# Mutating a nanobody against Mo25

The target is Protein Mo25 from Pentapetalae: MKRYIAEVRHLKVMMTLLKDSSKNIQISAFHIFKVFVANPNKPRDIKVILAKNHEKLLALLHSLSPGKGAEDDQFDEEKELIIKEIERVSRLPNLES

The starting nanobody, numbered sequentially along its chain: DVQLVESGGGSVQAGGSLRLSCAASGRTDSAGTRAWFRQAPGKEREFVVAINLRRGRTSYADSVKGRFTISVDNAKDTVYLQMNSLKPEDTAVYYCAAGLLLTRPADEYNYWGLGTQVTVSS

A model of the two together, with the target as the first chain:
């Protein structure tokens, strides 16, 4: 069975794009990145990457804005939930070794 | 981890009403969304409704919009599904689900109850 090496590479690309100078690229990357975080069956390697980078990820997510208007409520809701999940993953005991 | 227990299912004539409950226990802070799905015999599990627990945003399947209402009692960690104007097509096992994001695909939800039968006779 093939491990999720390609998923790890895709996650790292999305994390890099969250730092892009273009707002549109950042927002697009968030909508892909959130799928990695929300996966109920996250592979261990994905959990490790999220935990190891949680401070940088939280900083990027706190600065990320979708703009204005009513369509932004779902973005803010999702961002809040994603931040909480990254914090949860960072506290998992078997990842800290 | 979240444990979910549904109740309130039963039999009713078309046009009637039922109220389903889903009680949650365990680490409920890791699952910010509650949803109801249903499955009729021989069909795939179908999205009915979901609610974000913090902000209250809801999403209803078109087939139930205006007839079904989801609500939350945060003090009891319980969500309710009020089902009005029931039709024979609503006959199914109804499942409570919990997950991170409010979405429609069933495979994006982490936790599931065992289901409660709803039967609507004409």
């Amino acid at each position: 069975m093939k491990r999720y090496i390609a998923e790890v590479r895709h996650l790292k690309v999305m994390m890099t794009l969250l730092k892009d100078s273009s707002k549109n690229i950042q927002i697009s990357a968030f909508h892909i990145f959130k799928v990695f975080v929300a996966n109920p069956n996250k592979p261990r390697d994905i959990k490790v990457i999220l935990a190891k980078n949680h401070e940088k990820l939280l900083a990027l997510l706190h600065s990320l804005s979708p703009g204005k208007g009513a369509e932004d409520d779902q973005f803010d809701e999702e961002k809040e939930l994603i931040i909480k999940e990254i914090e949860r993953v960072s506290r998992l005991p078997n990842l800290e070794s | 981890d979240v444990q979910l227990v549904e109740s309130g299912g039963g039999s009713v004539q078309a046009g009637g009403s039922l109220r389903l409950s889903c009680a949650a226990s365990g680490r409920t802070d890791s699952a910010g969304t509650r949803a109801w799905f249903r499955q009729a015999p021989g069909k795939e599990r179908e999205f009915v409704v979901a609610i974000n627990l913090r902000r209250g945003r809801t999403s209803y399947a078109d087939s139930v919009k205006g007839r079904f209402t989801i609500s939350v009692d945060n003090a009891k960690d319980t969500v309710y599904l009020q089902m009005n104007s029931l039709k024979p097509e609503d006959t199914a096992v109804y499942y409570c689900a919990a997950g991170l994001l409010l979405t429609r695909p069933a495979d994006e939800y982490n936790y599931w109850g065992l289901g409660t039968q709803v039967t609507v006779s004409s």

All structures and binding outcomes here are computer predictions, not measurements.

## 1. Gly32Gln/Glu108Pro

Gly32Gln/Glu108Pro made predicted binding weaker, so the starting design stayed. The binder's Gly32, in CDR1, had grazed the target's Leu81, while Glu108, in CDR3, had brushed the target's Pro40. The mutant could not be placed reliably on the target. Glutamine may have crowded the interface, or proline may have strained the loop.

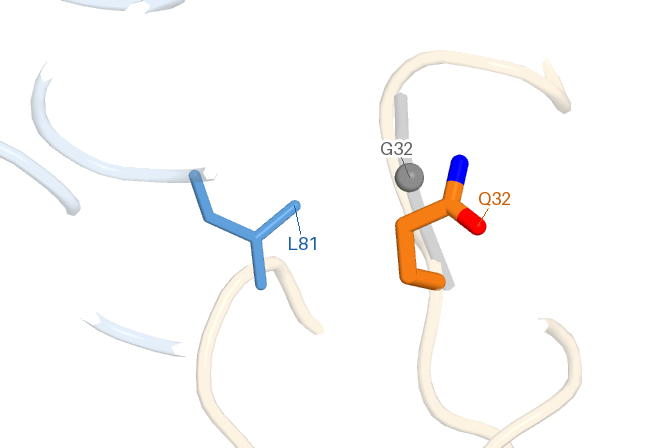
Gly32Gln beside Leu81, with the old residue in gray, the new one in orange and the target in blue. These views use one predicted model apiece and draw its polar contacts as dashes; some don't hold up in repeat predictions, and the text doesn't count them.

## 2. Arg55Ile/Leu102Asn

Carrying Arg55Ile/Leu102Asn, the nanobody was predicted to be a weaker binder than the running best. Arg55, in CDR2, had rested against the target's Asp76 and Glu77 and formed a salt bridge with Glu80. Leu102, in CDR3, had only skimmed Glu77. No dependable complex emerged, plausibly because isoleucine offers no charge to this acidic patch.

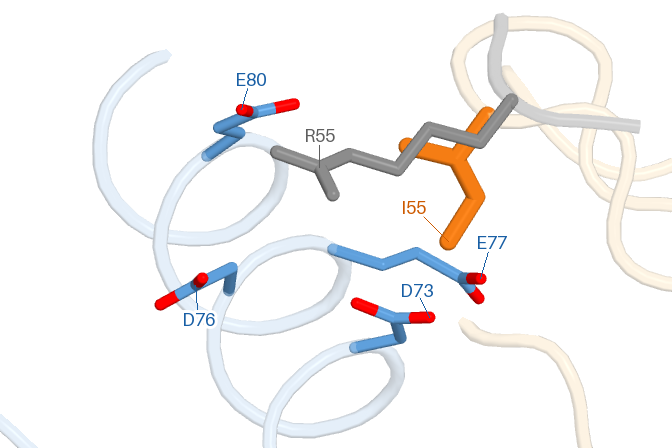
Arg55Ile laid onto the earlier design's pose, with the target's Asp73, Asp76, Glu77 and Glu80.

## 3. Ser30Ala/Asn110Gly

Relative to the running best, Ser30Ala/Asn110Gly was predicted to bind far better, and both mutations were carried forward. In CDR1, Ser30 had lightly touched the target's Arg88, and alanine also grazed Glu85. In CDR3, Asn110 had leaned on the target's Pro40, which glycine only brushed. These small shifts hardly explain the gain, though glycine may have let the loop settle more comfortably.

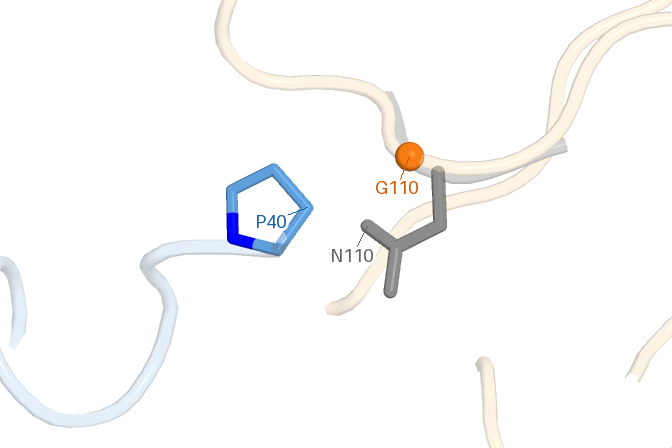
Asn110Gly beside the target's Pro40.

## 4. Ala30Arg/Asn52Arg

The Ala30Arg/Asn52Arg mutant was expected to bind much less avidly than the running best. Arg30 put a positive charge near the target's Arg88, a likely repulsion. In CDR2, Arg52 kept asparagine's contact with the target's Glu77 and added a salt bridge to it. However, the binder's Arg57 lost its own bridge to Glu77, and Arg55 let go of Asp76 and Glu80. The newcomer may have displaced its neighbors.

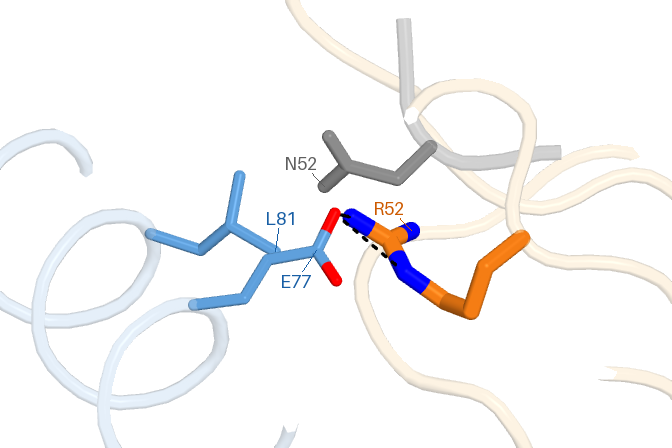
Asn52Arg with the target's Glu77 and Leu81.

## 5. Asn52Val/Tyr109Lys

With Asn52Val/Tyr109Lys in place, the binder appeared in the model to underperform the running best by a wide margin. Asn52 had sat against the target's Glu77, and Tyr109, in CDR3, had just reached Pro40. The mutant's position was too uncertain to read new contacts. Valine lacks a polar group for glutamate, and losing the tyrosine ring may have unsettled CDR3.

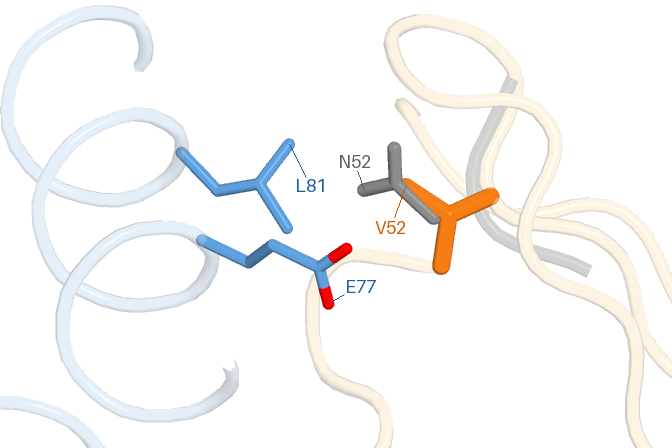
Asn52Val with the target's Glu77 and Leu81.

## 6. Ala30Pro/Gly110Asp

If Ala30Pro/Gly110Asp were made, binding would be expected to be severely compromised. Ala30 had made glancing contact with the target's Glu85 and Arg88, and Gly110 with Pro40. No trustworthy binding arrangement was found. Both substitutions restrict backbone freedom, so either loop may have lost a useful shape.

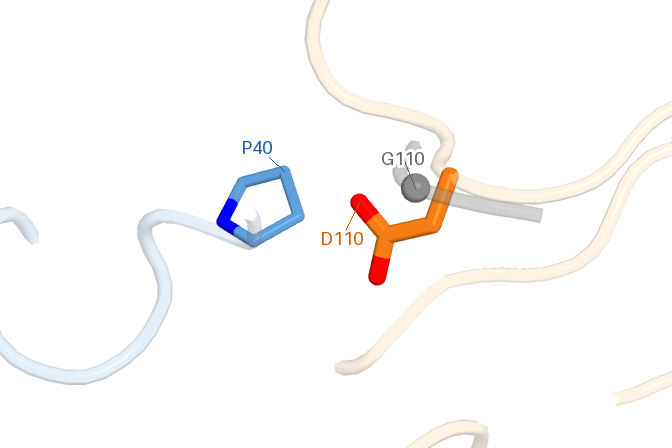
Gly110Asp next to the target's Pro40.

## 7. Asp29Tyr/Tyr111His

Asp29Tyr/Tyr111His made predicted binding stronger, and this mutant became the running best. Neither position 29 in CDR1 nor position 111 in CDR3 touched the target consistently, before or after. Elsewhere, the binder's Arg54 came near the target's Lys84, normally an unfavorable pairing. The contacts leave the gain unexplained, although removing a negative charge might suit this largely acidic site.

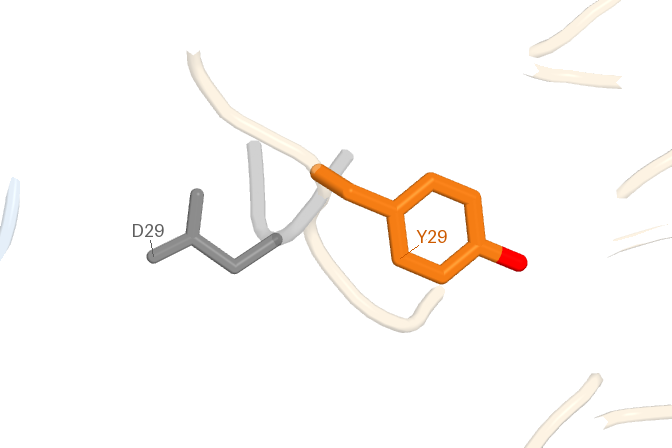
Asp29Tyr, with no target residue near enough to draw.

## 8. Gly32Ile/Tyr109Val

Carrying Gly32Ile/Tyr109Val, the nanobody was modelled as a much weaker binder than the running best. Gly32 had skimmed the target's Leu81 and Tyr109 its Pro40, and the mutant had no reliable placement. Isoleucine might seem a natural partner for leucine, but both it and glutamine fared poorly here, suggesting little room for a side chain. The lost tyrosine could equally have been responsible.

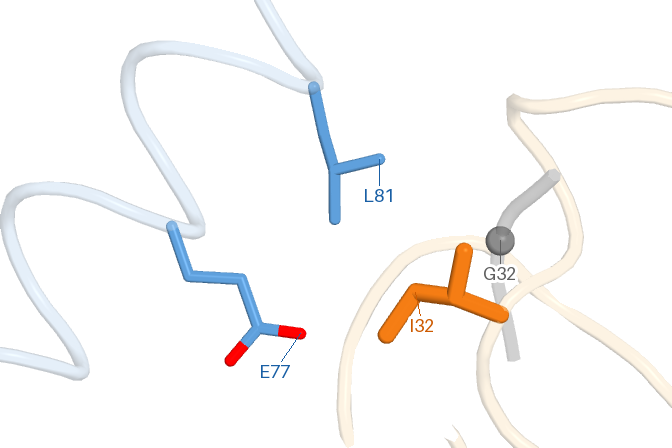
Gly32Ile with the target's Glu77 and Leu81.

## 9. Leu102Pro/Glu108Arg

Relative to the running best, Leu102Pro/Glu108Arg was predicted to bind worse. Proline gave up leucine's faint contact with the target's Glu77. Arg108 brushed the target's Val35 and Ala38 as well as Pro40, which glutamate had already reached. None of these offers arginine a charged partner, and proline may have distorted the backbone beside the binder's Leu100 and Leu101.

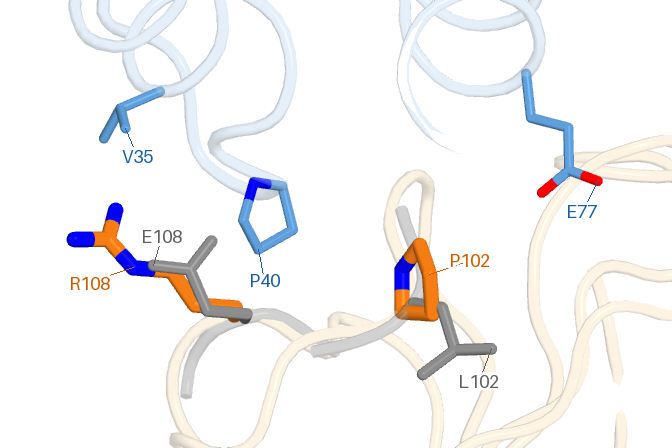
Glu108Arg and Leu102Pro with the target's Val35, Pro40 and Glu77.

## 10. Ala31Thr/Asn52Arg

The Ala31Thr/Asn52Arg mutant was predicted to bind far less avidly than the running best. Thr31, in CDR1, grazed the target's Leu81 and Lys84 just as alanine had. Arg52 traded asparagine's hydrogen bond to Glu77 for salt bridges to Glu77 and Glu78.

The neighbors rearranged. The binder's Arg55 left the target's Asp76 and Glu80 for Asp73 and a bridge to Glu77, Arg57 gained a hydrogen bond to Gln74, and Arg54 moved clear of Lys84. Both Arg52 mutants thus broke the bridge from Arg55 to Glu80, suggesting that the placement of charges mattered more than their abundance.

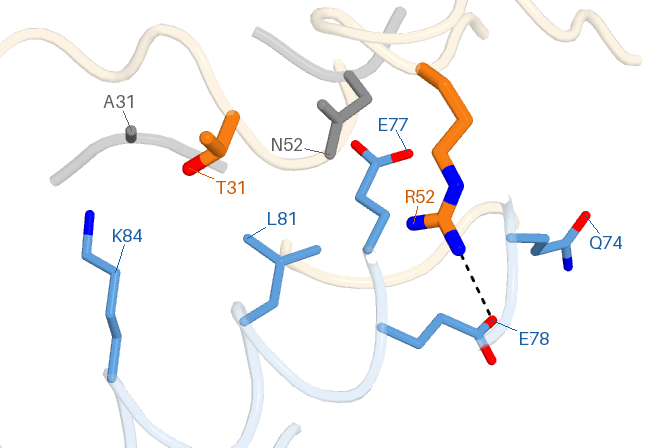
Asn52Arg and Ala31Thr with the target's Gln74, Glu77, Glu78, Leu81 and Lys84.

## 11. Arg54Lys/Arg57Asn

With Arg54Lys/Arg57Asn in place, the modelled binder appeared to fall far short of the running best. Lys54 kept the salt bridge to the target's Glu80, met Glu77 and avoided Lys84. Asn57, shorter and neutral, lost arginine's contact with Gln74 and its bridge to Glu77. The binder's Arg55 also released Asp76 and Glu80, and Leu101 slipped off Leu81. The CDR2 arginines may therefore have helped position the wider interface.

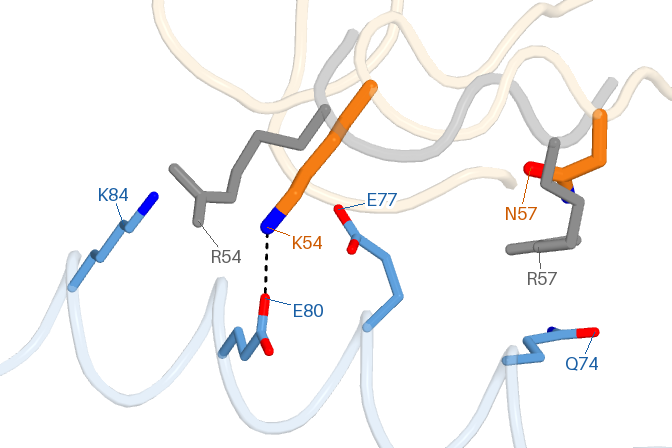
Arg54Lys and Arg57Asn with the target's Gln74, Glu77, Glu80 and Lys84.

## 12. Ala30Thr/Thr103Gly

If Ala30Thr/Thr103Gly were made, binding would be expected to improve, and this pair joined the running best. Neither position held a lasting target contact on either side of the change. The binder's Arg104 approached the target's similarly charged Lys34, while Asn52 eased away from Glu77 and Arg55 from Asp76. None of that accounts for the gain, though added flexibility in CDR3 might.

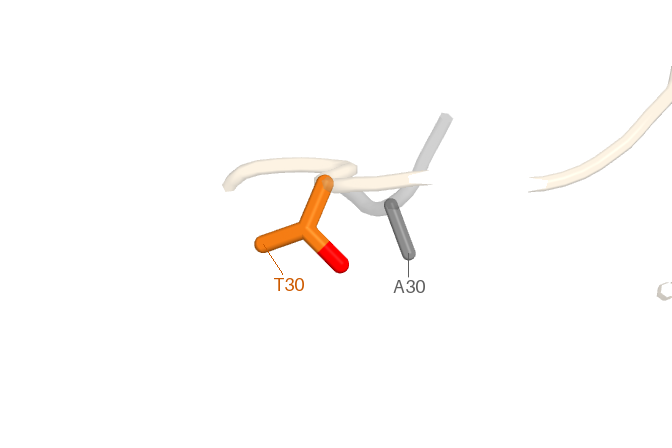
Ala30Thr, with no target residue within drawing range.

## 13. Leu100Lys/Asp107Phe

Leu100Lys/Asp107Phe made predicted binding much weaker. In CDR3, Leu100 had nestled against the target's Ala38, Leu81 and Glu85, while Asp107 had merely brushed Pro40. The model could not settle on a complex. Lysine might in principle pair with Glu85, but putting a charge against alanine and leucine was probably costly.

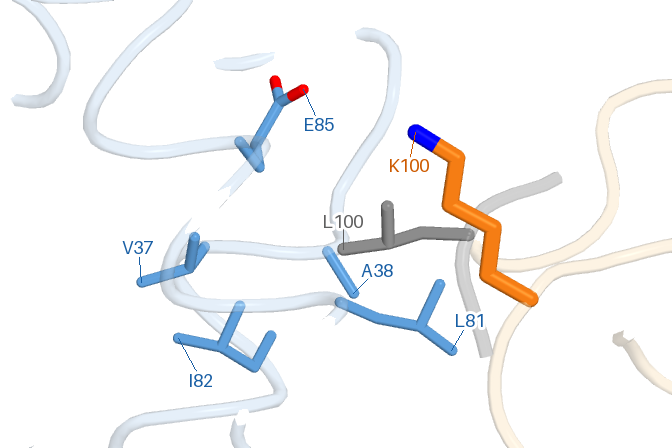
Leu100Lys among the target's Val37, Ala38, Leu81, Ile82 and Glu85.

## 14. Arg54Gly/Leu100Trp

Carrying Arg54Gly/Leu100Trp, the nanobody was predicted to be a far weaker binder than the running best, and its placement was unreliable. Glycine removed the side chain that had bridged to the target's Glu80, close to Lys84. Tryptophan kept position 100 hydrophobic but may have been too bulky for leucine's spot by Ala38 and Leu81. With the lysine result, this hinted that both size and character mattered there.

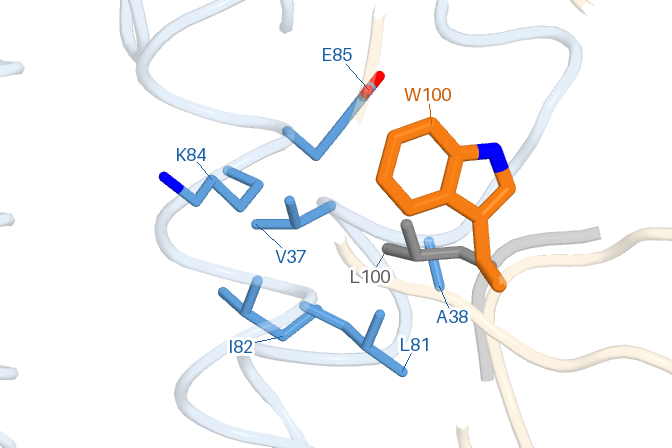
Leu100Trp among the target's Val37, Ala38, Leu81, Ile82, Lys84 and Glu85.

## 15. Asn52Asp/Leu101Phe

Relative to the running best, Asn52Asp/Leu101Phe was computed to bind far worse. Asn52 had lain lightly against the target's Glu77 and Leu81, while Leu101 had fitted among Lys34, Ala38, Glu78, Leu81 and Ile82. No credible complex was obtained. Aspartate could have repelled Glu77, and the rigid phenyl ring may not have fitted between the target's helices.

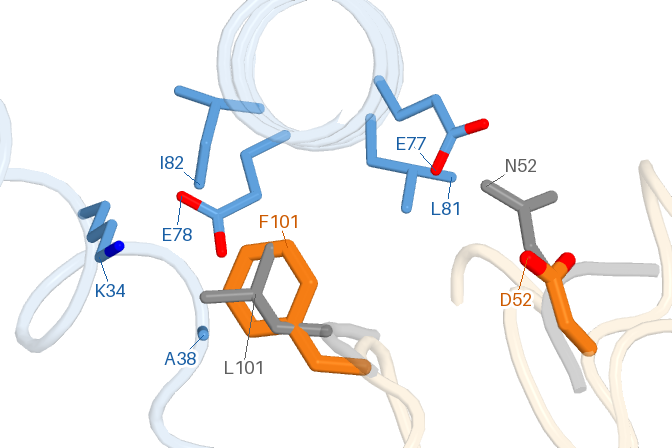
Leu101Phe and Asn52Asp with the target's Lys34, Ala38, Glu77, Glu78, Leu81 and Ile82.

## 16. Arg55Ser/Tyr109Leu

The Arg55Ser/Tyr109Leu mutant was expected to bind much less avidly than the running best. Arg55 had lain along the target's Glu77 and bridged to Glu80, and Tyr109 had grazed Pro40. The new arrangement remained uncertain. Serine, like isoleucine, cannot make that bridge, and leucine, like lysine and valine, lacks the aromatic ring that may have supported CDR3.

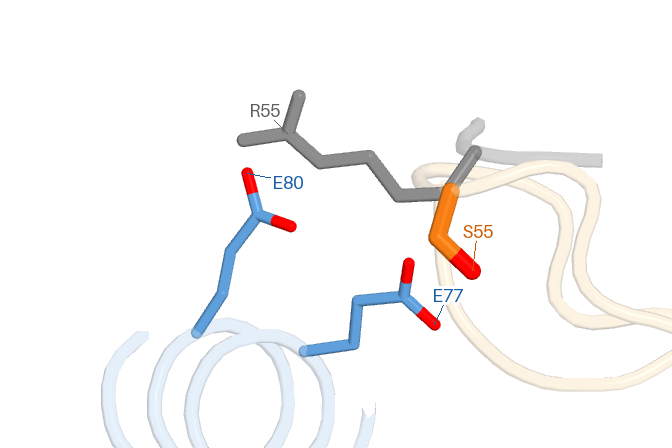
Arg55Ser laid onto the earlier design's pose, with the target's Glu77 and Glu80.

## What Mo25 wants from a binder

The best design overall was mutant 12, carrying Asp29Tyr/Ser30Thr/Thr103Gly/Asn110Gly/Tyr111His relative to the start. It was predicted to bind far better than the original, with a confidently modelled interface.

Its sequence: DVQLVESGGGSVQAGGSLRLSCAASGRTYTAGTRAWFRQAPGKEREFVVAINLRRGRTSYADSVKGRFTISVDNAKDTVYLQMNSLKPEDTAVYYCAAGLLLGRPADEYGHWGLGTQVTVSS

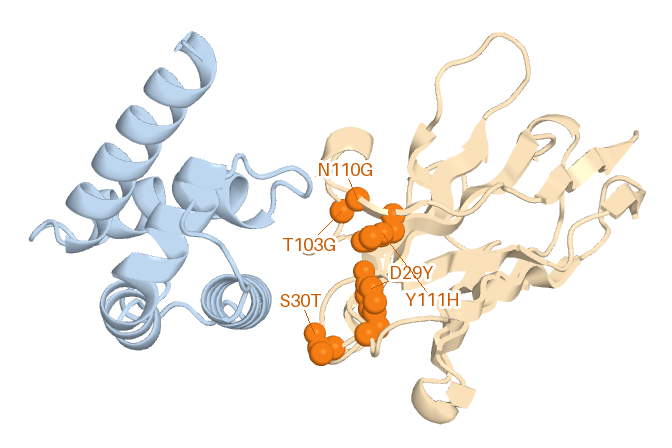
The final complex, with the target in pale blue, the binder in pale orange and side chains that differ from the start as orange spheres.

Because mutations always came in pairs, individual preferences remain inferences. The predictions favor long, positive side chains in CDR2 facing the target's acidic helix. The binder's Arg54 and Arg55 bridged to Glu80, while Arg57 bridged to Glu77 and lay against Asp73 and Gln74. They also favor medium-sized aliphatic residues in CDR3, with Leu100 and Leu101 covering the target's Ala38 and Leu81, and Leu101 reaching Ile82.

Around that core, the predictions favor keeping the binder's Gly32, a small neutral amide at 52 and tyrosine at 109. They argue against charge or extra bulk at 100, an aromatic ring at 101, another arginine at 52, and uncharged replacements for the CDR2 arginines. The predicted gains all came from peripheral loop positions, with the arginines and leucines that carried the interface left in place.